# Nanobody variants against a Bifidobacterium ASCH domain-containing protein

A cysteine stood out in one helix of the target, an ASCH domain-containing protein from Bifidobacterium. Flanked by isoleucine and leucine, it formed a nonpolar stretch in a site that also held charged and aromatic residues.

Target sequence: MTAKMRDEFAFLIRDGKKHYEIRAESLDGAQAIRYVSAIDGRELGMYRIGKASRRGRDDDDALICLAAISPDDFHDLFPRPEEGGPSILWVAEILEPITVEQLMEEKR

Starting nanobody (VHH): QLQLVESGGGLVQAGGSMRLSCAASGSISNYMMGWHRQAPGKQRELVAAILYGLTLLDDSVKGRFTISRDNTKNTVYLQMNSLKVEDTAVYYCARPLPGSPGRYYWGQGTQVTVSS

Predicted complex (target, then binder):
Amino acid sequence: MTAKMRDEFAFLIRDGKKHYEIRAESLDGAQAIRYVSAIDGRELGMYRIGKASRRGRDDDDALICLAAISPDDFHDLFPRPEEGGPSILWVAEILEPITVEQLMEEKR
Amino acid sequence: QLQLVESGGGLVQAGGSMRLSCAASGSISNYMMGWHRQAPGKQRELVAAILYGLTLLDDSVKGRFTISRDNTKNTVYLQMNSLKVEDTAVYYCARPLPGSPGRYYWGQGTQVTVSS
Repeated sequence: MTAKMRDEFAFLIRDGKKHYEIRAESLDGAQAIRYVSAIDGRELGMYRIGKASRRGRDDDDALICLAAISPDDFHDLFPRPEEGGPSILWVAEILEPITVEQLMEEKR
Repeated sequence: QLQLVESGGGLVQAGGSMRLSCAASGSISNYMMGWHRQAPGKQRELVAAILYGLTLLDDSVKGRFTISRDNTKNTVYLQMNSLKVEDTAVYYCARPLPGSPGRYYWGQGTQVTVSS
């Protein structure tokens, strides 16, 4: 799965400070995520992910804890449902970095 | 090497309370600290997490458990109230490894047994 991400959030992943992927789009069945810069599409890293699960959008403190980003940035990305935002967010643990070659070999 | 040592577990009757402690040999202040548990025959599961002042609790323990920390003592706490038999498990403290996504330091675990 390929996802756009702000560079500073991808640096938090690389540095071991951000451990969970959160998004409105379903992560169901995804085994890996490839991050590309939201600014220029540059490769930011590819990671294995854990089993995806759903969380209610109304659980702000838990979601922001998992996201490891500022509350303002979180609310900008995921407006509340009454503001037109999603009612459920998908959550998956970010695991070890991987390559396309490693992922292809495991799919055999 | 960071060391994590859990303590405070034991035997408690259903409806009772218990406080677990996790003492770290180094700083915890910039890390998402977590409590996990593993019941017999089950996979280890995240129970609670804390990052700065933000906390997460698993739905199965919301309203009953509280996670907190004391950065001056490099210690994380899990206050467990209204304990149920299904809370019986080995409880583990975890801290992420710097620069190593998906890897954690783990404590040895502390047994919590809830009897009816």

Nothing was measured in a lab: all structures were predicted, and each effect was judged from the modelled interface. Numbering runs sequentially along each chain, not by an antibody scheme. Every edit was made in the binder, on the best design so far.

## 1. L51F/L56I

Two leucines in CDR2, the second binding loop, became phenylalanine and isoleucine. Their original contacts were unknown because the starting design could not be placed reliably on the target. Computed binding went down. The variant's placement was also uncertain, and the start was kept.

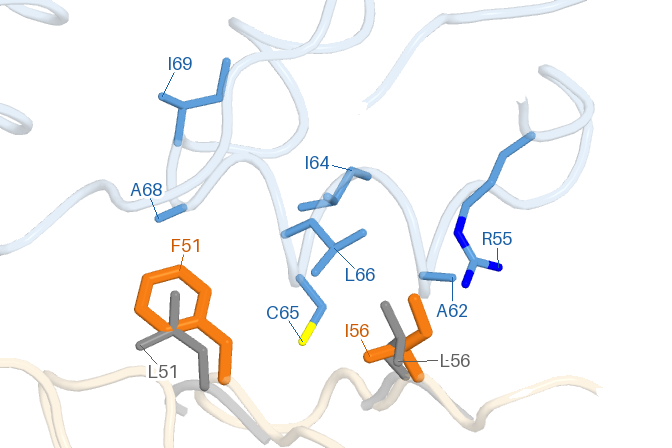
L56I and L51F are shown with old side chains in gray, new ones in orange and target residues, including R55, C65 and A68, in blue. Each close-up shows one of several predicted models, with close polar atoms joined by dashes; the text goes by what most predictions agree on, which may be fewer bonds.

## 2. L56K/Y104S

Lysine replaced L56, and serine replaced Y104 in CDR3; neither original residue had established partners. The pair lowered computed binding and was dropped. It added a charge and removed an aromatic ring, but no dependable structure showed which mattered.

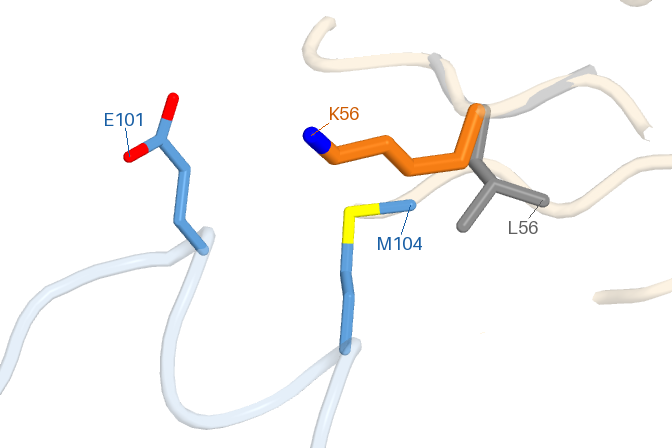
L56K appears near target E101 and M104, with the old binder laid onto the new pose.

## 3. T55W

In CDR2, the small polar T55, whose contacts were undefined, became tryptophan. Computed binding fell, so threonine stayed. The large ring may have been hard to accommodate, though the complex was too uncertain to show this.

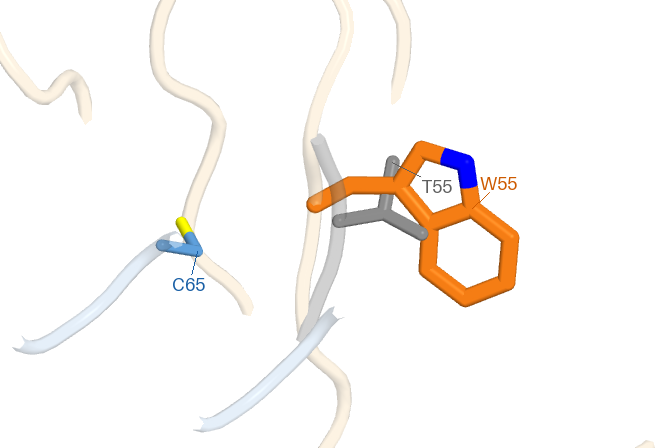
T55W is shown beside target C65.

## 4. A49N/P101L

This variant changed A49 in CDR2 and P101 in CDR3, neither with known target contacts. Computed binding declined, and both edits were discarded. The pose remained unresolved. Proline restrains a backbone, so CDR3 may have loosened, but the larger, polar asparagine could equally have been responsible.

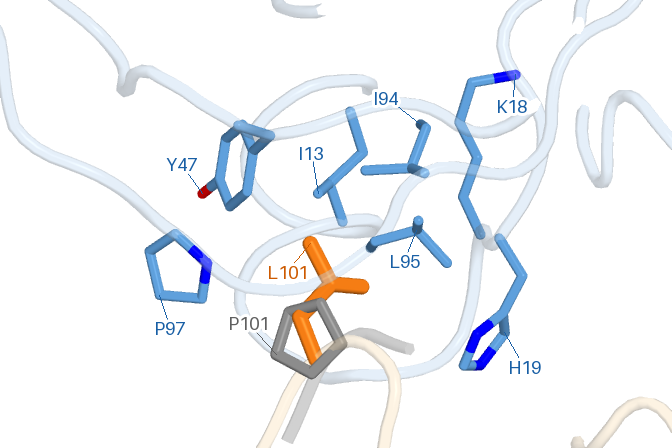
P101L is drawn among target residues including I13, Y47 and P97.

## 5. L51V/L57W

Of two CDR2 leucines without assigned partners, L51 shrank to valine and L57 grew to tryptophan. The result was lower computed binding, with no trustworthy contacts to explain it. Both leucines were retained.

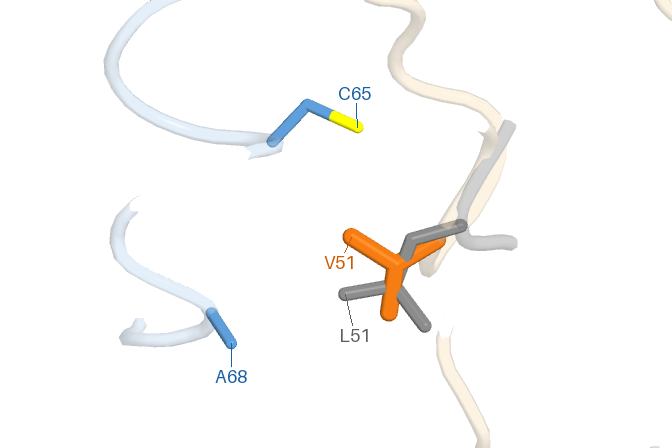
L51V appears with target C65 and A68.

## 6. L57N

Here L57, its contacts still unknown, became asparagine, which is similar in size but polar. Computed binding held about level, and the edit was not adopted. No clear pose emerged, but the tie suggested that leucine's nonpolar side chain contributed little in this background.

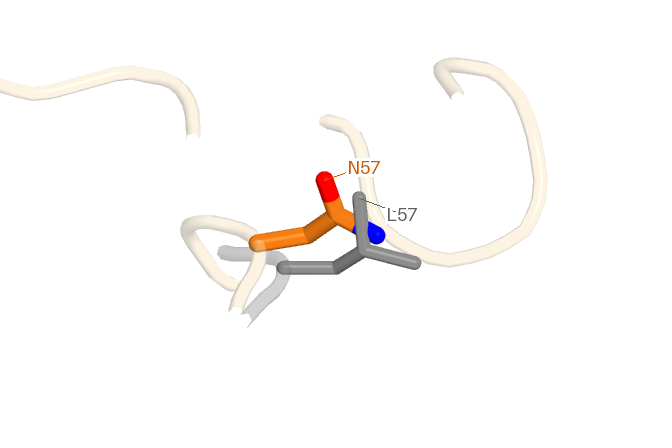
L57N is shown with no target residue close enough to draw.

## 7. I50F

Phenylalanine replaced I50, a branched CDR2 residue with no defined interface role. Computed binding dropped, and isoleucine stayed. The ring might have disturbed the nanobody's own packing, although the uncertain model left this a guess.

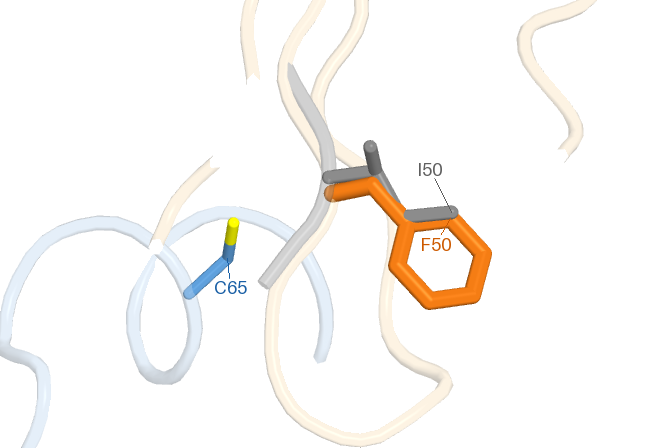
I50F is drawn with target C65.

## 8. L56K

The lysine edit at L56, whose partners were unresolved, was now made alone. It took computed binding down and was set aside. Although the binder again lacked a reliable placement, this showed that lysine was unfavorable even without Y104S.

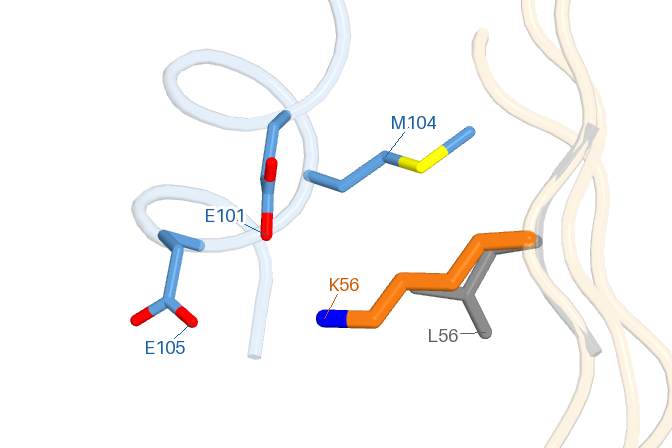
L56K is shown near target E101, M104 and E105, with the old binder superimposed on the new pose.

## 9. L56E

The same leucine became negatively charged glutamate. Computed binding went down, so the edit was rejected, and no contacts could be assigned. Since both charges had fared worse than leucine, the position probably preferred a less polar side chain.

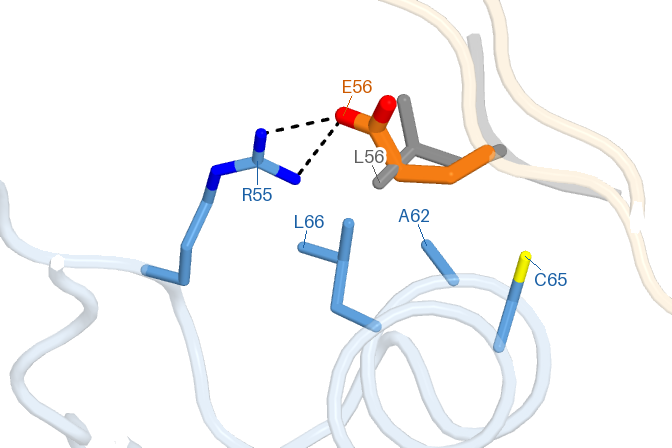
L56E appears with target R55, A62, C65 and L66.

## 10. M32Y

In CDR1, tyrosine replaced M32, which had no established contacts. This reduced computed binding, and methionine was kept. A rigid ring may have fitted less easily than a flexible chain, but the pose was too doubtful to tell.

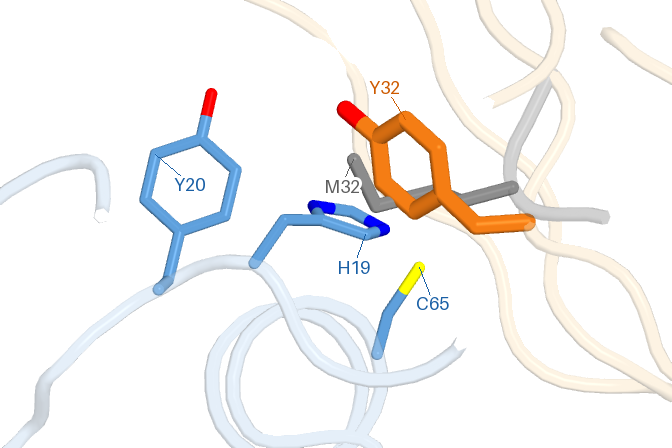
M32Y is shown with target H19, Y20 and C65.

## 11. L54I/Y104L

L54 in CDR2 became its isomer isoleucine, while Y104 became leucine; what either had touched was unclear. Computed binding fell, and neither edit was kept. With no credible complex, the altered branching and the lost ring both remained possible causes.

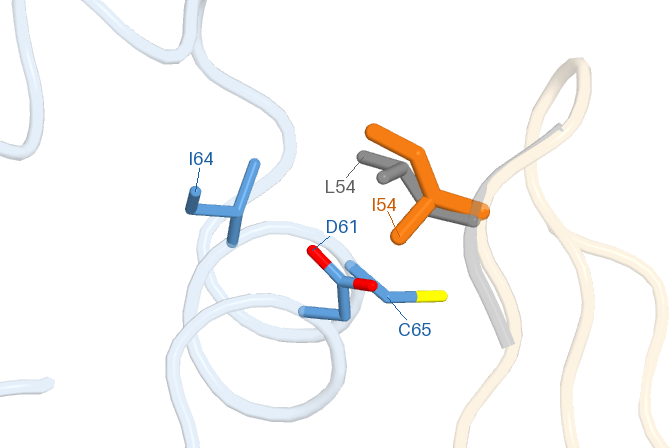
L54I is drawn beside target D61, I64 and C65.

## 12. L56Q/P96K

Glutamine replaced L56 and lysine replaced P96 in CDR3, both at positions with undetermined contacts. Computed binding decreased, leaving the start as the best design so far. The pose stayed uncertain. A dislike of polar chains at position 56 would fit, but so would a cost from losing proline.

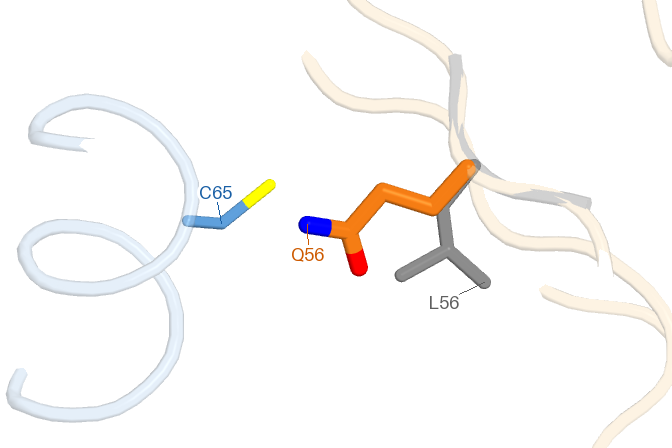
L56Q appears near target C65, with the old binder overlaid on the new pose.

## 13. L56Y

Tyrosine replaced L56, which still had no assigned partners. Computed binding went up sharply, and this variant became the best design so far.

The nanobody now had a defined pose, with Y56 resting against target R55, A62, C65 and L66. A broad, flat ring probably suited this patch because it could cover the nonpolar helix residues while lying against arginine. Leucine and isoleucine offered less surface, while lysine, glutamate and glutamine offered flexible chains with polar ends, which may explain the contrast.

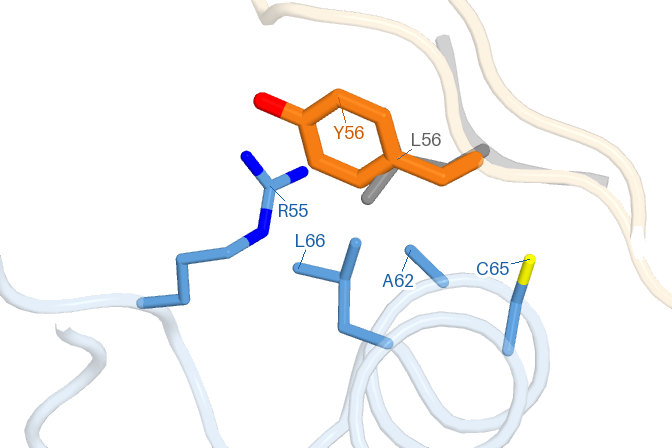
L56Y is shown with target R55, A62, C65 and L66.

## 14. L57Y/Y104W

Tyrosine replaced L57, which had only grazed target R55, and tryptophan replaced Y104, which had hydrogen-bonded to target E93. Computed binding rose, and both edits were carried forward.

Y57 made a backbone hydrogen bond to R55. W104 preserved the bond to E93 and added packing against target H19, plausibly because tryptophan combines a hydrogen-bond donor with a wider ring system. Elsewhere, binder P101 met target I13, binder M32 left H19, and binder D59 no longer lay near the like-charged target D59. The gain could not be assigned to either edit alone.

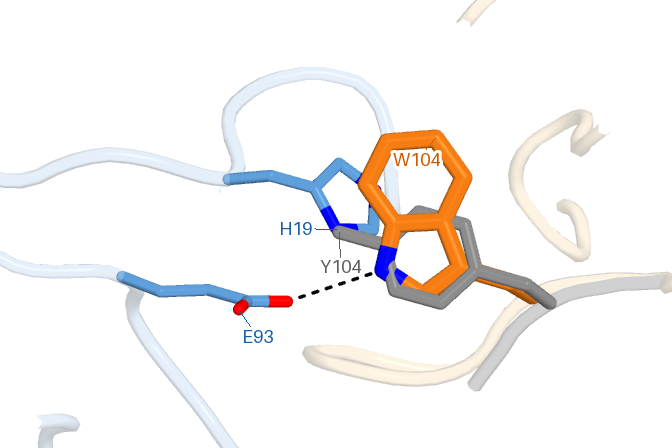
Y104W appears beside target H19 and E93.

## 15. L54G/G99D

L54, which had lain against target D61, I64 and C65, became glycine. G99 in CDR3, which had shared a backbone-to-backbone hydrogen bond with target D15, became aspartate. Computed binding fell steeply, and the pair was discarded.

G54 only brushed D61 and C65. D99 kept the backbone bond but brought its negative charge close to that of D15. Lost packing and charge repulsion were both likely costs, though their shares were unknown.

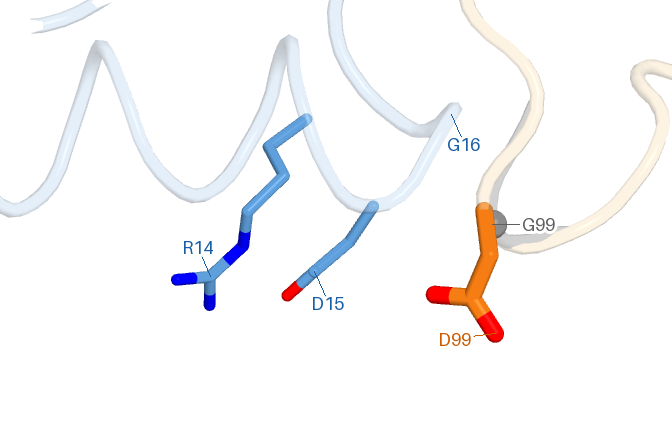
G99D is drawn with target R14, D15 and G16.

## 16. L51R/R103G

Arginine replaced L51, which had packed against target A68, and glycine replaced R103 in CDR3, which had scarcely reached target H19. Together they raised computed binding, giving a new best design so far.

R51 still met A68 and added a hydrogen bond to the backbone of target C65, while G103 remained marginal to H19. Binder M32 gained packing against target C65 and L66, and binder P101 lost its contact with target I13. Arginine's long stem may have stood in for leucine while its tip reached a backbone oxygen, but removing R103 might also have helped.

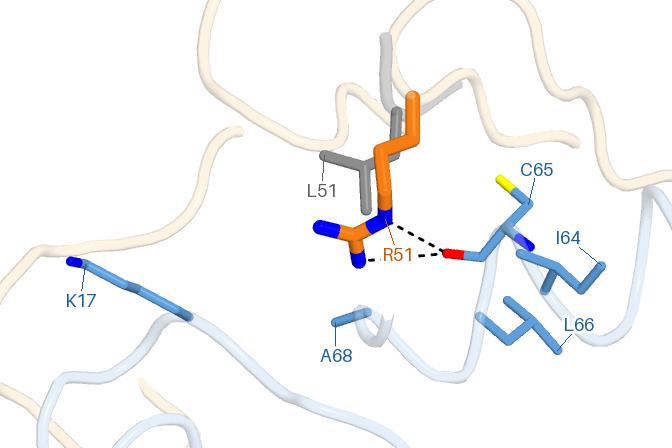
L51R is shown among target K17, I64, C65, L66 and A68.

## 17. R51L/L54G

R51, which had touched target A68 and bonded to the C65 backbone, reverted to leucine. L54, seated against target D61, I64 and C65, became glycine. Computed binding went down, and neither edit was kept.

L51 retained the A68 contact without the hydrogen bond, and G54 again made only glancing contact. Both variants containing L54G had lost ground, suggesting that the leucine's packing mattered, although that edit was never tested alone.

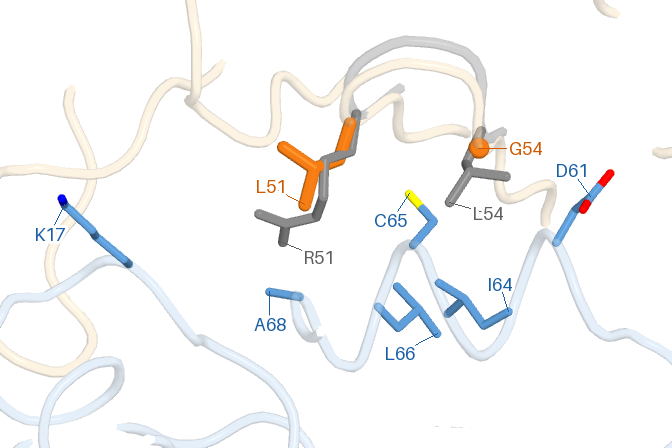
R51L and L54G appear with target residues including D61, I64, C65 and A68.

## What this target wants from a binder

The best design overall was variant 16, carrying L51R/L56Y/L57Y/R103G/Y104W. Its computed binding was far above the start's, and its interface was predicted with confidence.

Final sequence: QLQLVESGGGLVQAGGSMRLSCAASGSISNYMMGWHRQAPGKQRELVAAIRYGLTYYDDSVKGRFTISRDNTKNTVYLQMNSLKVEDTAVYYCARPLPGSPGGWYWGQGTQVTVSS

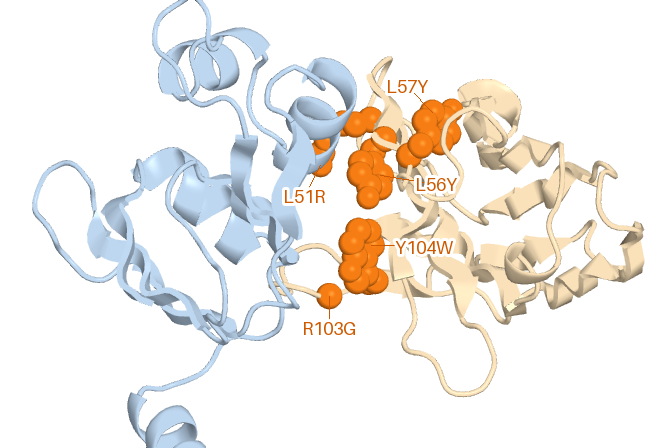
The whole final complex is shown with the target in pale blue, the binder in pale orange and side chains that differ from the start as orange spheres.

Above all, the predictions favored tyrosine at binder position 56, the only edit that raised computed binding by itself. In the final model it covered target A62, C65 and L66, and both packed against and hydrogen-bonded to target R55. Around target C65, the favored design supplied nonpolar bulk through L54 and M32, and a long hydrogen-bond donor through R51. Target R55 also received a backbone hydrogen bond from binder Y57 and a salt bridge from binder D59.

In CDR3, the predictions favored a large aromatic donor at position 104, facing target H19 and E93, though that evidence came from paired edits. Binder P96 rested on H19, binder P101 lay against target R14, Y47 and P97, and binder G99 bonded to the backbone of target D15.

The predictions disfavored either charge at binder position 56, as well as the aromatic rings tried at 32, 50 and 55 in the starting design. Less directly, they argued against removing the side chain at 54 or placing an acid at 99, beside target D15.